# Mutating a minibinder against RaiA

The target is the ribosome-associated translation inhibitor RaiA from a Deltaproteobacteria bacterium.

Target sequence: MKLSVTFRHLETDRAVKQYIQEKVKKLEKYMMNPKEGHVVLSVEKFLHSAEMTMVGDGMTYISEGKDRDLYTAIDQMVEKMDRQIREKREKGKRKNLSQRRKKAKPVE

Starting binder sequence: DELERLYRQFARLARRHPQFRRLVRRFADFLAYRAERGEGGEEEEEQIREEEEFLLRLLRYAIRRLQNQ

The predicted pose of the binder on its target:
Amino acid sequence: MKLSVTFRHLETDRAVKQYIQEKVKKLEKYMMNPKEGHVVLSVEKFLHSAEMTMVGDGMTYISEGKDRDLYTAIDQMVEKMDRQIREKREKGKRKNLSQRRKKAKPVE
Amino acid sequence: DELERLYRQFARLARRHPQFRRLVRRFADFLAYRAERGEGGEEEEEQIREEEEFLLRLLRYAIRRLQNQ
């Protein structure tokens, strides 16, 4: 999957980019056709935010994590994205009948 | 500019679709950030361009989806 990262009000950091890439690579295992994603990292005062937008299989997913620690914010972001992907996968197995009722609220 | 024009179109189409509120905010946040940028190195400029290109692709897709509903 093509993945890009934006650092807002933070210096770029190769280790952080690698951490995100490795975590996101684990998410790809649960997707049929991941296309691309973008992660925005930011800080205001002492609160770090990590927000990911991801596109694949005709779906758009958005997740966000926030914490005083950047890596913790990233972990939250990834965990929420993982949950959205897994929930859609389970609905896909049962849901040859209906395409509504998305609990994770991915954008289409 | 194209991103801002498409954003306004998408926001209008999405008014009756609360599931897109986060995506509308995502686009709005980028536009605000871009408008406030006055400095930055080549690496930051490249990141902004990459984000804009990603958001343009996504915005065109999202608009098309809403128009086909």

Nothing here was measured: all structures and effects on binding are computed predictions.

## 1. Leu56 to Arg

The Leu56 to Arg variant's predicted affinity was about the same as the starting binder's. Neither side chain at this position in the binder's third helix made lasting contact with the target, which probably explains why a new charge mattered so little. The starting binder remained the parent.

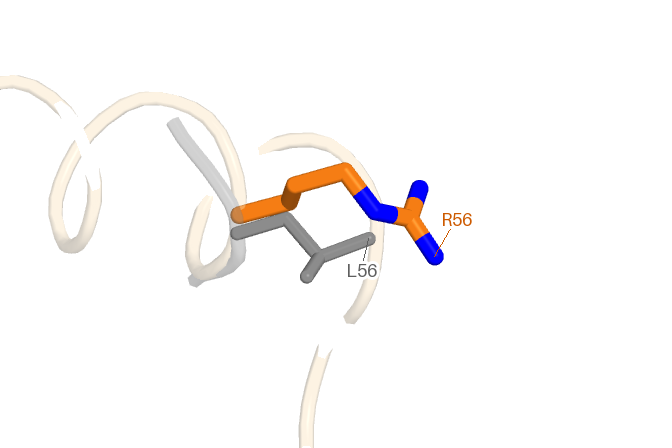
Leu56 to Arg, with the old side chain gray and the new one orange; target residues, blue in other close-ups, are too distant to appear. In every panel, a dashed line is a polar contact in that particular model; a bond that most other predictions lack is treated as absent in the text.

## 2. Arg22 to Phe and Phe54 to Ala

This pair greatly worsened predicted binding and was dropped. The binder could no longer be placed reliably. Arg22, in helix 2, had lain against target Ile62 and hydrogen-bonded to its backbone. Phe54, in helix 3, had covered target Glu36, Gly37, His38 and Thr53. Alanine cannot fill the space of a ring, a plausible cause, though neither mutation was tried alone.

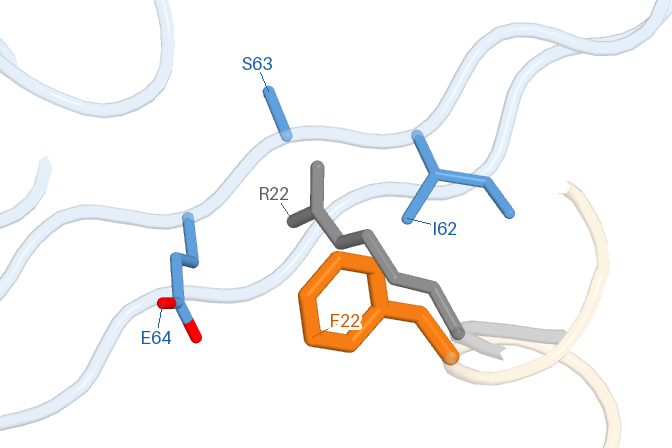
Arg22 to Phe beside target Ile62, Ser63 and Glu64.

## 3. Arg22 to Asn, Arg26 to Phe and Arg57 to Gln

These mutations sharply weakened modelled binding, leaving the pose uncertain and the parent unchanged. Besides Arg22's backbone bond, they gave up the salt bridges from Arg26 to target Glu51 and from Arg57 to target Glu36. Those pairings may have been worth more than any relief from nearby positive charges, target Arg8 and Lys2 respectively.

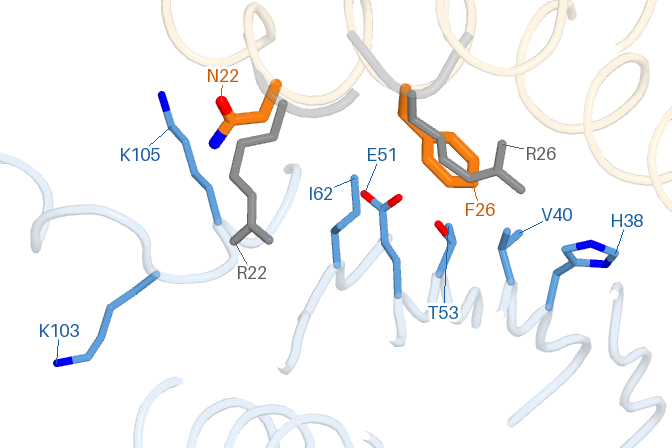
Arg26 to Phe and Arg22 to Asn, with target residues including His38, Glu51, Thr53 and Ile62.

## 4. Gln9 to Glu, Arg22 to Glu and Gly40 to Pro

The computed effect of this trio was favorable, and it became the parent. Glu22 still rested against target Ile62 without the backbone hydrogen bond, so that bond was evidently dispensable. Elsewhere, binder Asp29 gained a salt bridge to target Arg8. Positions 9, in helix 1, and 40, in a loop, stayed out of contact. Proline might stiffen the loop, but no single mutation can be credited.

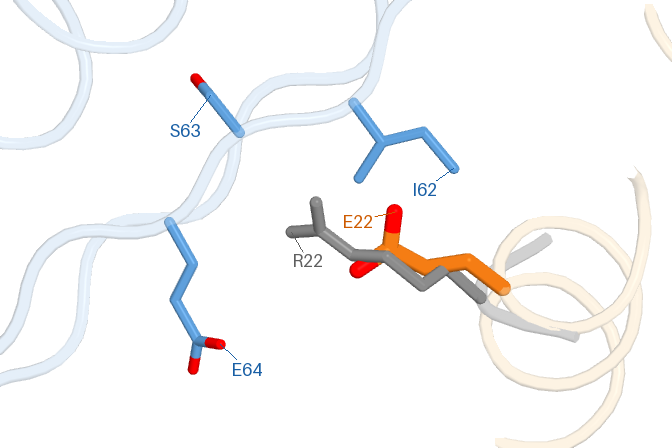
Arg22 to Glu beside target Ile62, Ser63 and Glu64.

## 5. Phe30 to Arg, Tyr33 to Asp and Arg65 to His

These mutations were predicted to make the binder far less potent than the parent, and were discarded. No dependable pose emerged. In helix 2, Tyr33 had leaned on target Arg8 and Phe30 had grazed it, while Arg65, in helix 3, had hydrogen-bonded to the backbone of target Gly58. Aromatic rings pair well with arginine's flat, charged tip, so losing both may have hurt.

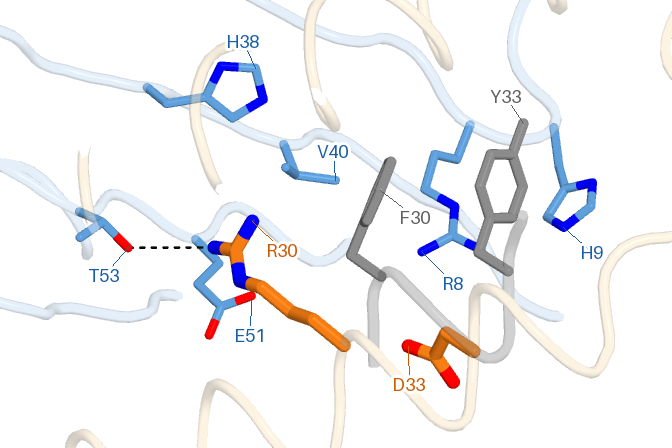
Phe30 to Arg and Tyr33 to Asp, with target residues including Arg8, His9 and His38.

## 6. Asp29 to Tyr, Leu58 to Gln and Arg65 to Gln

This variant's predicted affinity fell steeply, and the parent stood. With the pose unresolved, only the old contacts offered clues: Asp29's salt bridge to target Arg8, Leu58's packing against target Thr60, and Arg65's bond to target Gly58. Polar glutamine may be a poor substitute for leucine at an interface, but the losses could not be separated.

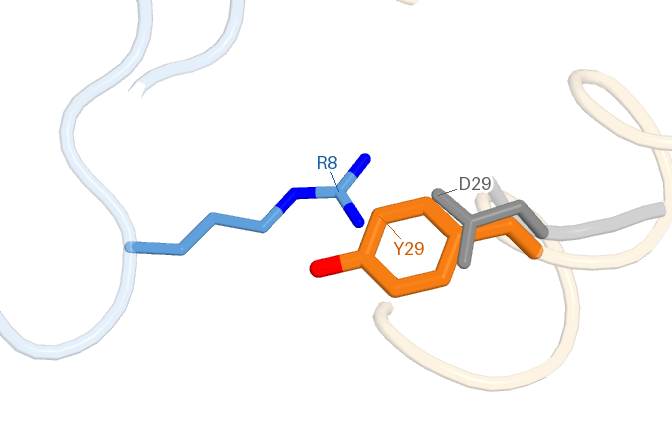
Asp29 to Tyr near target Arg8, with the variant overlaid on the parent's pose.

## 7. Ala62 to Leu

Ala62 to Leu, in helix 3, left modelled binding roughly alone and was not kept. Leucine just reached target Thr60, which alanine had not. Binder Arg26 also settled against target Ile62, while Asp29 lost its bridge to target Arg8. These small changes may have cancelled.

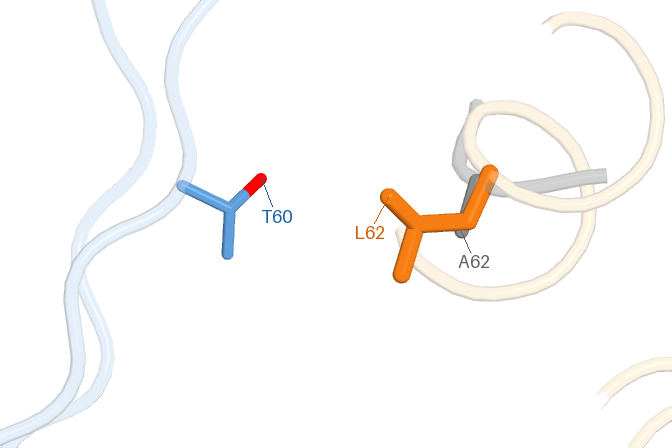
Ala62 to Leu beside target Thr60.

## 8. Asp29 to Ser, Glu50 to Arg and Tyr61 to His

Together these greatly weakened predicted binding and were set aside. Ser29 merely skimmed target Arg8, with no charge to pair with it. In helix 3, Arg50 lost Glu50's faint contact with target Ser4, and His61 lost Tyr61's light touch on target Gly58, Met59 and Thr60. Since the Asp29 bridge had vanished harmlessly in variant 7, its loss alone seems insufficient to explain the drop.

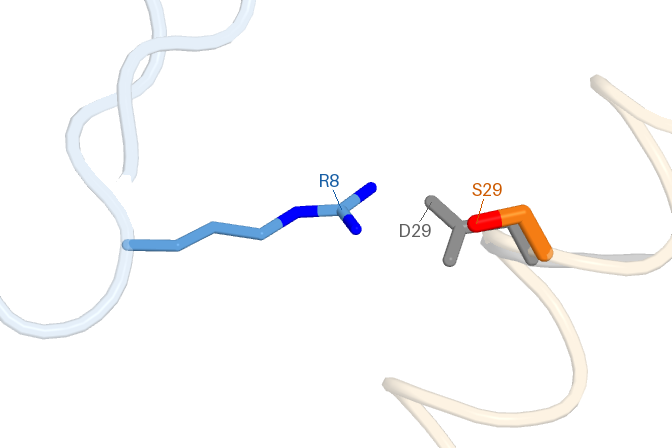
Asp29 to Ser beside target Arg8.

## 9. Tyr61 to Arg and Ala62 to Leu

The computed effect was favorable, making this pair the new parent. Arg61 lay against target Val55, replacing tyrosine's glancing contacts; arginine's long hydrocarbon stem can cover a nonpolar side chain while its charge stays exposed. Leu62 brushed target Thr60 and Glu108, and the Asp29 bridge again disappeared. Because Leu62 alone had been neutral, the gain pointed to Arg61, perhaps helped by its neighbor.

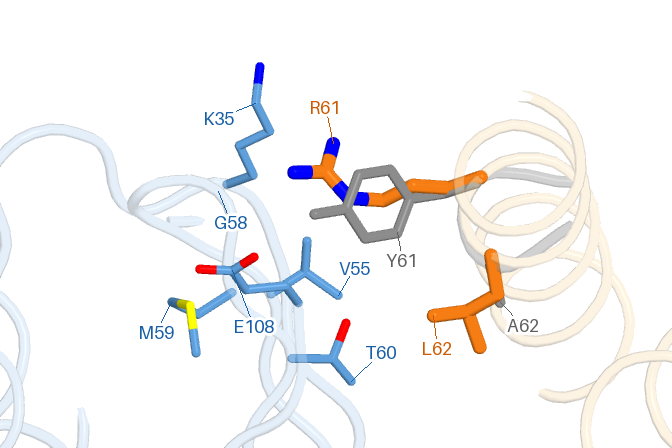
Tyr61 to Arg and Ala62 to Leu, with target residues including Val55, Gly58, Thr60 and Glu108.

## 10. Glu22 to Ala, Tyr33 to Phe and Leu62 to Phe

This set was predicted to make the binder less potent than the parent and was not kept. Ala22 hardly reached target Ile62, while Phe33 preserved the contact with target Arg8. Phe62 pressed against target Thr60, but binder Leu23 and Leu58 lost their hold there, and Arg61 left target Val55. The bulkier ring may have displaced its neighbors, outweighing new contacts from Leu23 to target Ile62 and Gln47 to target Thr12.

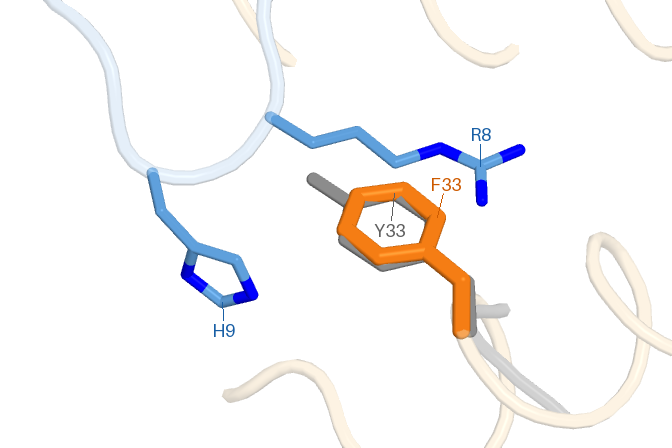
Tyr33 to Phe beside target Arg8 and His9.

## 11. Leu59 to Ala

The Leu59 to Ala variant's predicted affinity increased, and it became the parent. Neither residue at this helix 3 position engaged the target, so the effect was probably indirect, perhaps through resettled helices. Binder Leu23 gained packing against target Ile62, and Arg26 lay against target Glu51, clear of the like-charged target Arg8. In exchange, Leu58 loosened from target Thr60 and Glu22 approached the like-charged target Glu51.

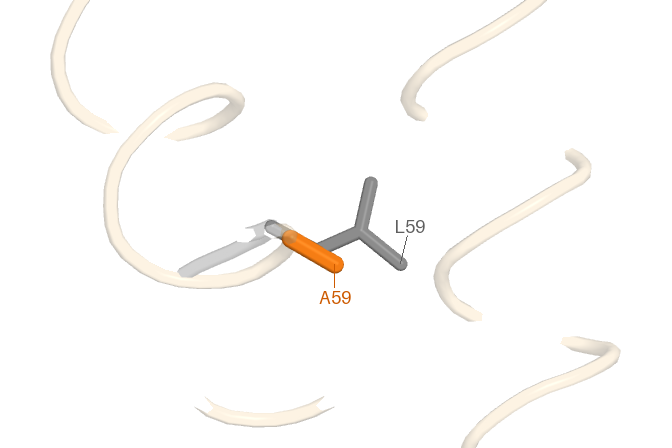
Leu59 to Ala, with no target residue near enough to show.

## 12. Phe27 to Ile and Leu55 to Ala

This pair left modelled binding about the same, so the parent stayed. Neither position, in helices 2 and 3 respectively, contacted the target before or after. Binder Arg26 lost its packing and salt bridge with target Glu51 and neared target Arg8 again. Possibly in compensation, Glu22 escaped target Glu51, Glu50 met target Ser4, and Leu58 met target Thr53.

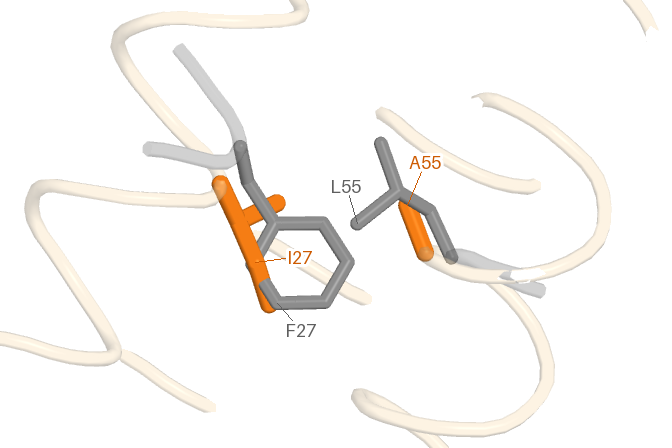
Phe27 to Ile and Leu55 to Ala, with no target residue within drawing range.

## 13. Phe27 to Ile, Ala32 to Glu and Arg65 to Glu

These mutations weakened predicted binding and were dropped. Positions 27 and 32 remained off the interface. Arg65 had by now only grazed target Gly58 and Thr60; Glu65 instead brushed target Glu108, a potentially repulsive pairing. Binder Tyr33 lost contact with target His9, although Leu58 regained target Thr60. Ile27 had been tolerated in variant 12, which cast more suspicion on the glutamates.

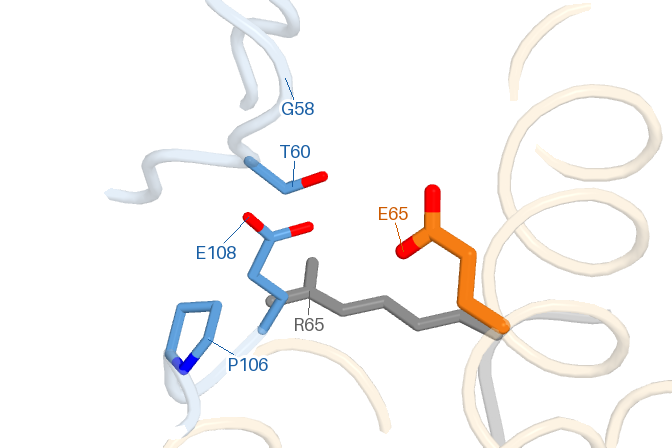
Arg65 to Glu with target Gly58, Thr60, Pro106 and Glu108.

## 14. Gln47 to Glu, Ala59 to Leu and Arg65 to Glu

The computed effect was strongly unfavorable, and the parent was retained. Glu47, in helix 3, kept glutamine's hydrogen bond to the backbone of target Phe7 and added one to target Thr12, but stopped packing against target Thr6. Glu65 made no lasting contact. With Leu59 restored, the contact changes of variant 11 reversed, suggesting that this reversion contributed to the decline.

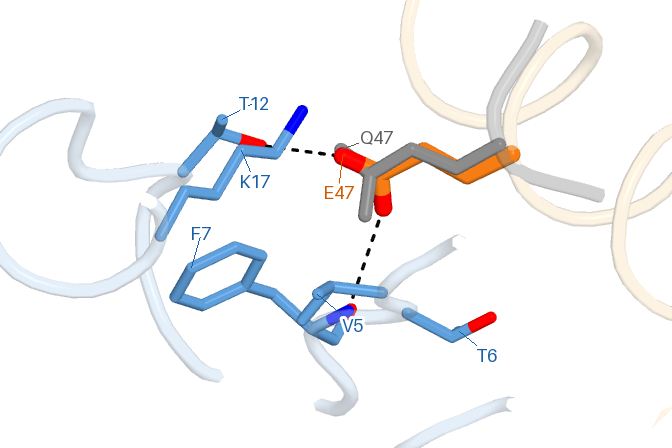
Gln47 to Glu, with target residues including Thr6, Phe7 and Thr12.

## 15. Gln19 to Glu and Phe20 to Tyr

These helix 2 mutations were predicted to leave the binder far less potent, and were not adopted. Its placement became uncertain. Gln19 had rested on target Val107, where a charge might be unwelcome, especially with target Glu108 next in the chain. Phe20 had not engaged the target, so an added hydroxyl could instead have disturbed the binder's own packing.

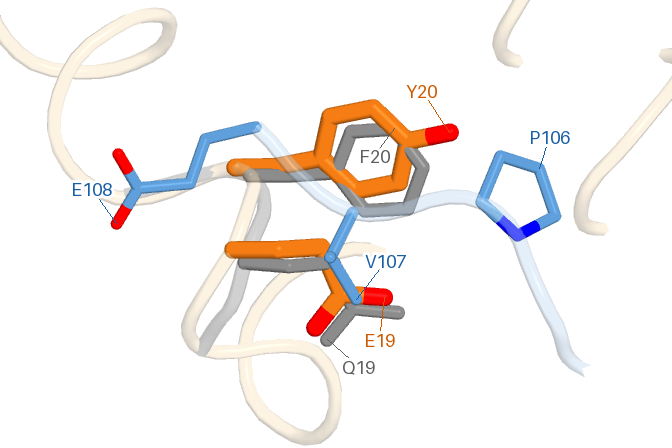
Gln19 to Glu and Phe20 to Tyr, overlaid on the parent's pose, with target Pro106, Val107 and Glu108.

## 16. Leu58 to Asn and Arg65 to Leu

This variant's predicted affinity decreased greatly, and the parent stayed. No reliable pose was found. Leu58 had lightly touched target Thr53, Val55 and Thr60, and Arg65 target Gly58 and Thr60. Such faint contacts hardly explain the drop, though, as in variant 6, a polar residue at 58 may have disrupted a nonpolar patch.

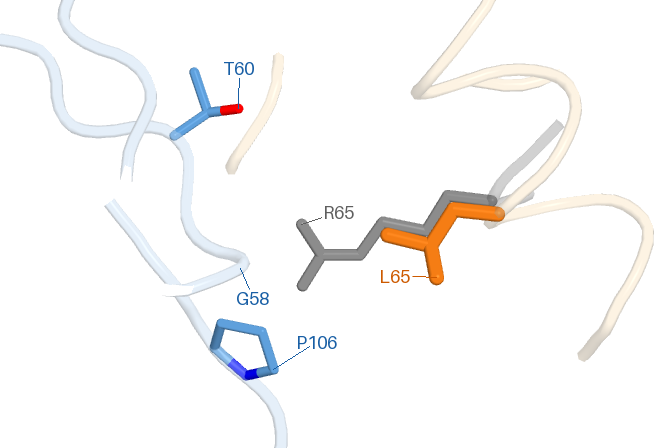
Leu58 to Asn and Arg65 to Leu, overlaid on the parent's pose, showing position 65 near target Gly58, Thr60 and Pro106.

## 17. Phe30 to Ile

Phe30 to Ile greatly worsened modelled binding and was discarded. Both side chains only grazed target Arg8, yet binder Gln19 lost target Val107, and Leu23 lost target Thr60 and Ile62. New hydrogen bonds from Gln47 to target Thr6 and Thr12, and a salt bridge from Arg61 to target Glu36, did not compensate. The ring may hold helix 2 in position, which would also fit variant 5.

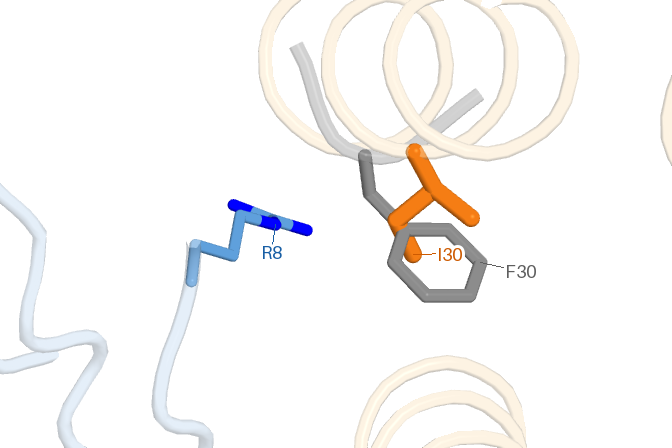
Phe30 to Ile beside target Arg8.

## The resulting binder

Variant 11 was the best overall, with far better predicted binding than the start. It carried Gln9 to Glu, Arg22 to Glu, Gly40 to Pro, Leu59 to Ala, Tyr61 to Arg and Ala62 to Leu.

Final binder sequence: DELERLYREFARLARRHPQFRELVRRFADFLAYRAERGEPGEEEEEQIREEEEFLLRLARRLIRRLQNQ

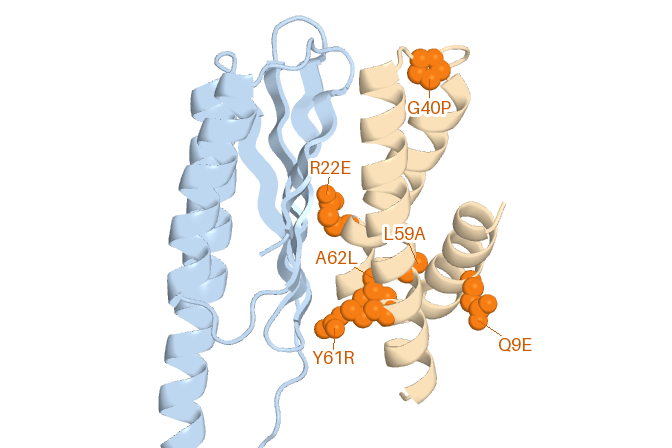
The final complex, with the target pale blue, the binder pale orange and mutated side chains as orange spheres.

## What the predictions favor for RaiA

The predictions favor two helices laid across the target's strands. On binder helix 2, Gln19 met target Val107, nonpolar Leu23 covered target Thr60 and Ile62, and Glu22 also reached Ile62. Positive Arg25 and Arg26 paired with target Glu51, and Arg26 hydrogen-bonded to target Thr53 and the backbones of target Met52 and Ser63. Aromatic Tyr33 lay against target Arg8 and His9, with Phe30 apparently supporting the pose.

On binder helix 3, polar Glu43 and Gln47 hydrogen-bonded to target Thr12 and the Phe7 backbone respectively, while the binder's Glu51 engaged target Thr6, Arg8 and His38. Phe54 supplied a broad ring over target Glu36, Gly37, His38 and Thr53. Arg57 paired with target Glu36, and long Arg61 covered target Val55. Away from the interface, alanine was preferred to leucine at 59.

The clearest change to avoid is replacing Phe30 with isoleucine. The predictions also caution against shrinking Phe54, removing Arg26 and Arg57, making position 58 polar, or replacing Arg65, although those changes were only tried in combination.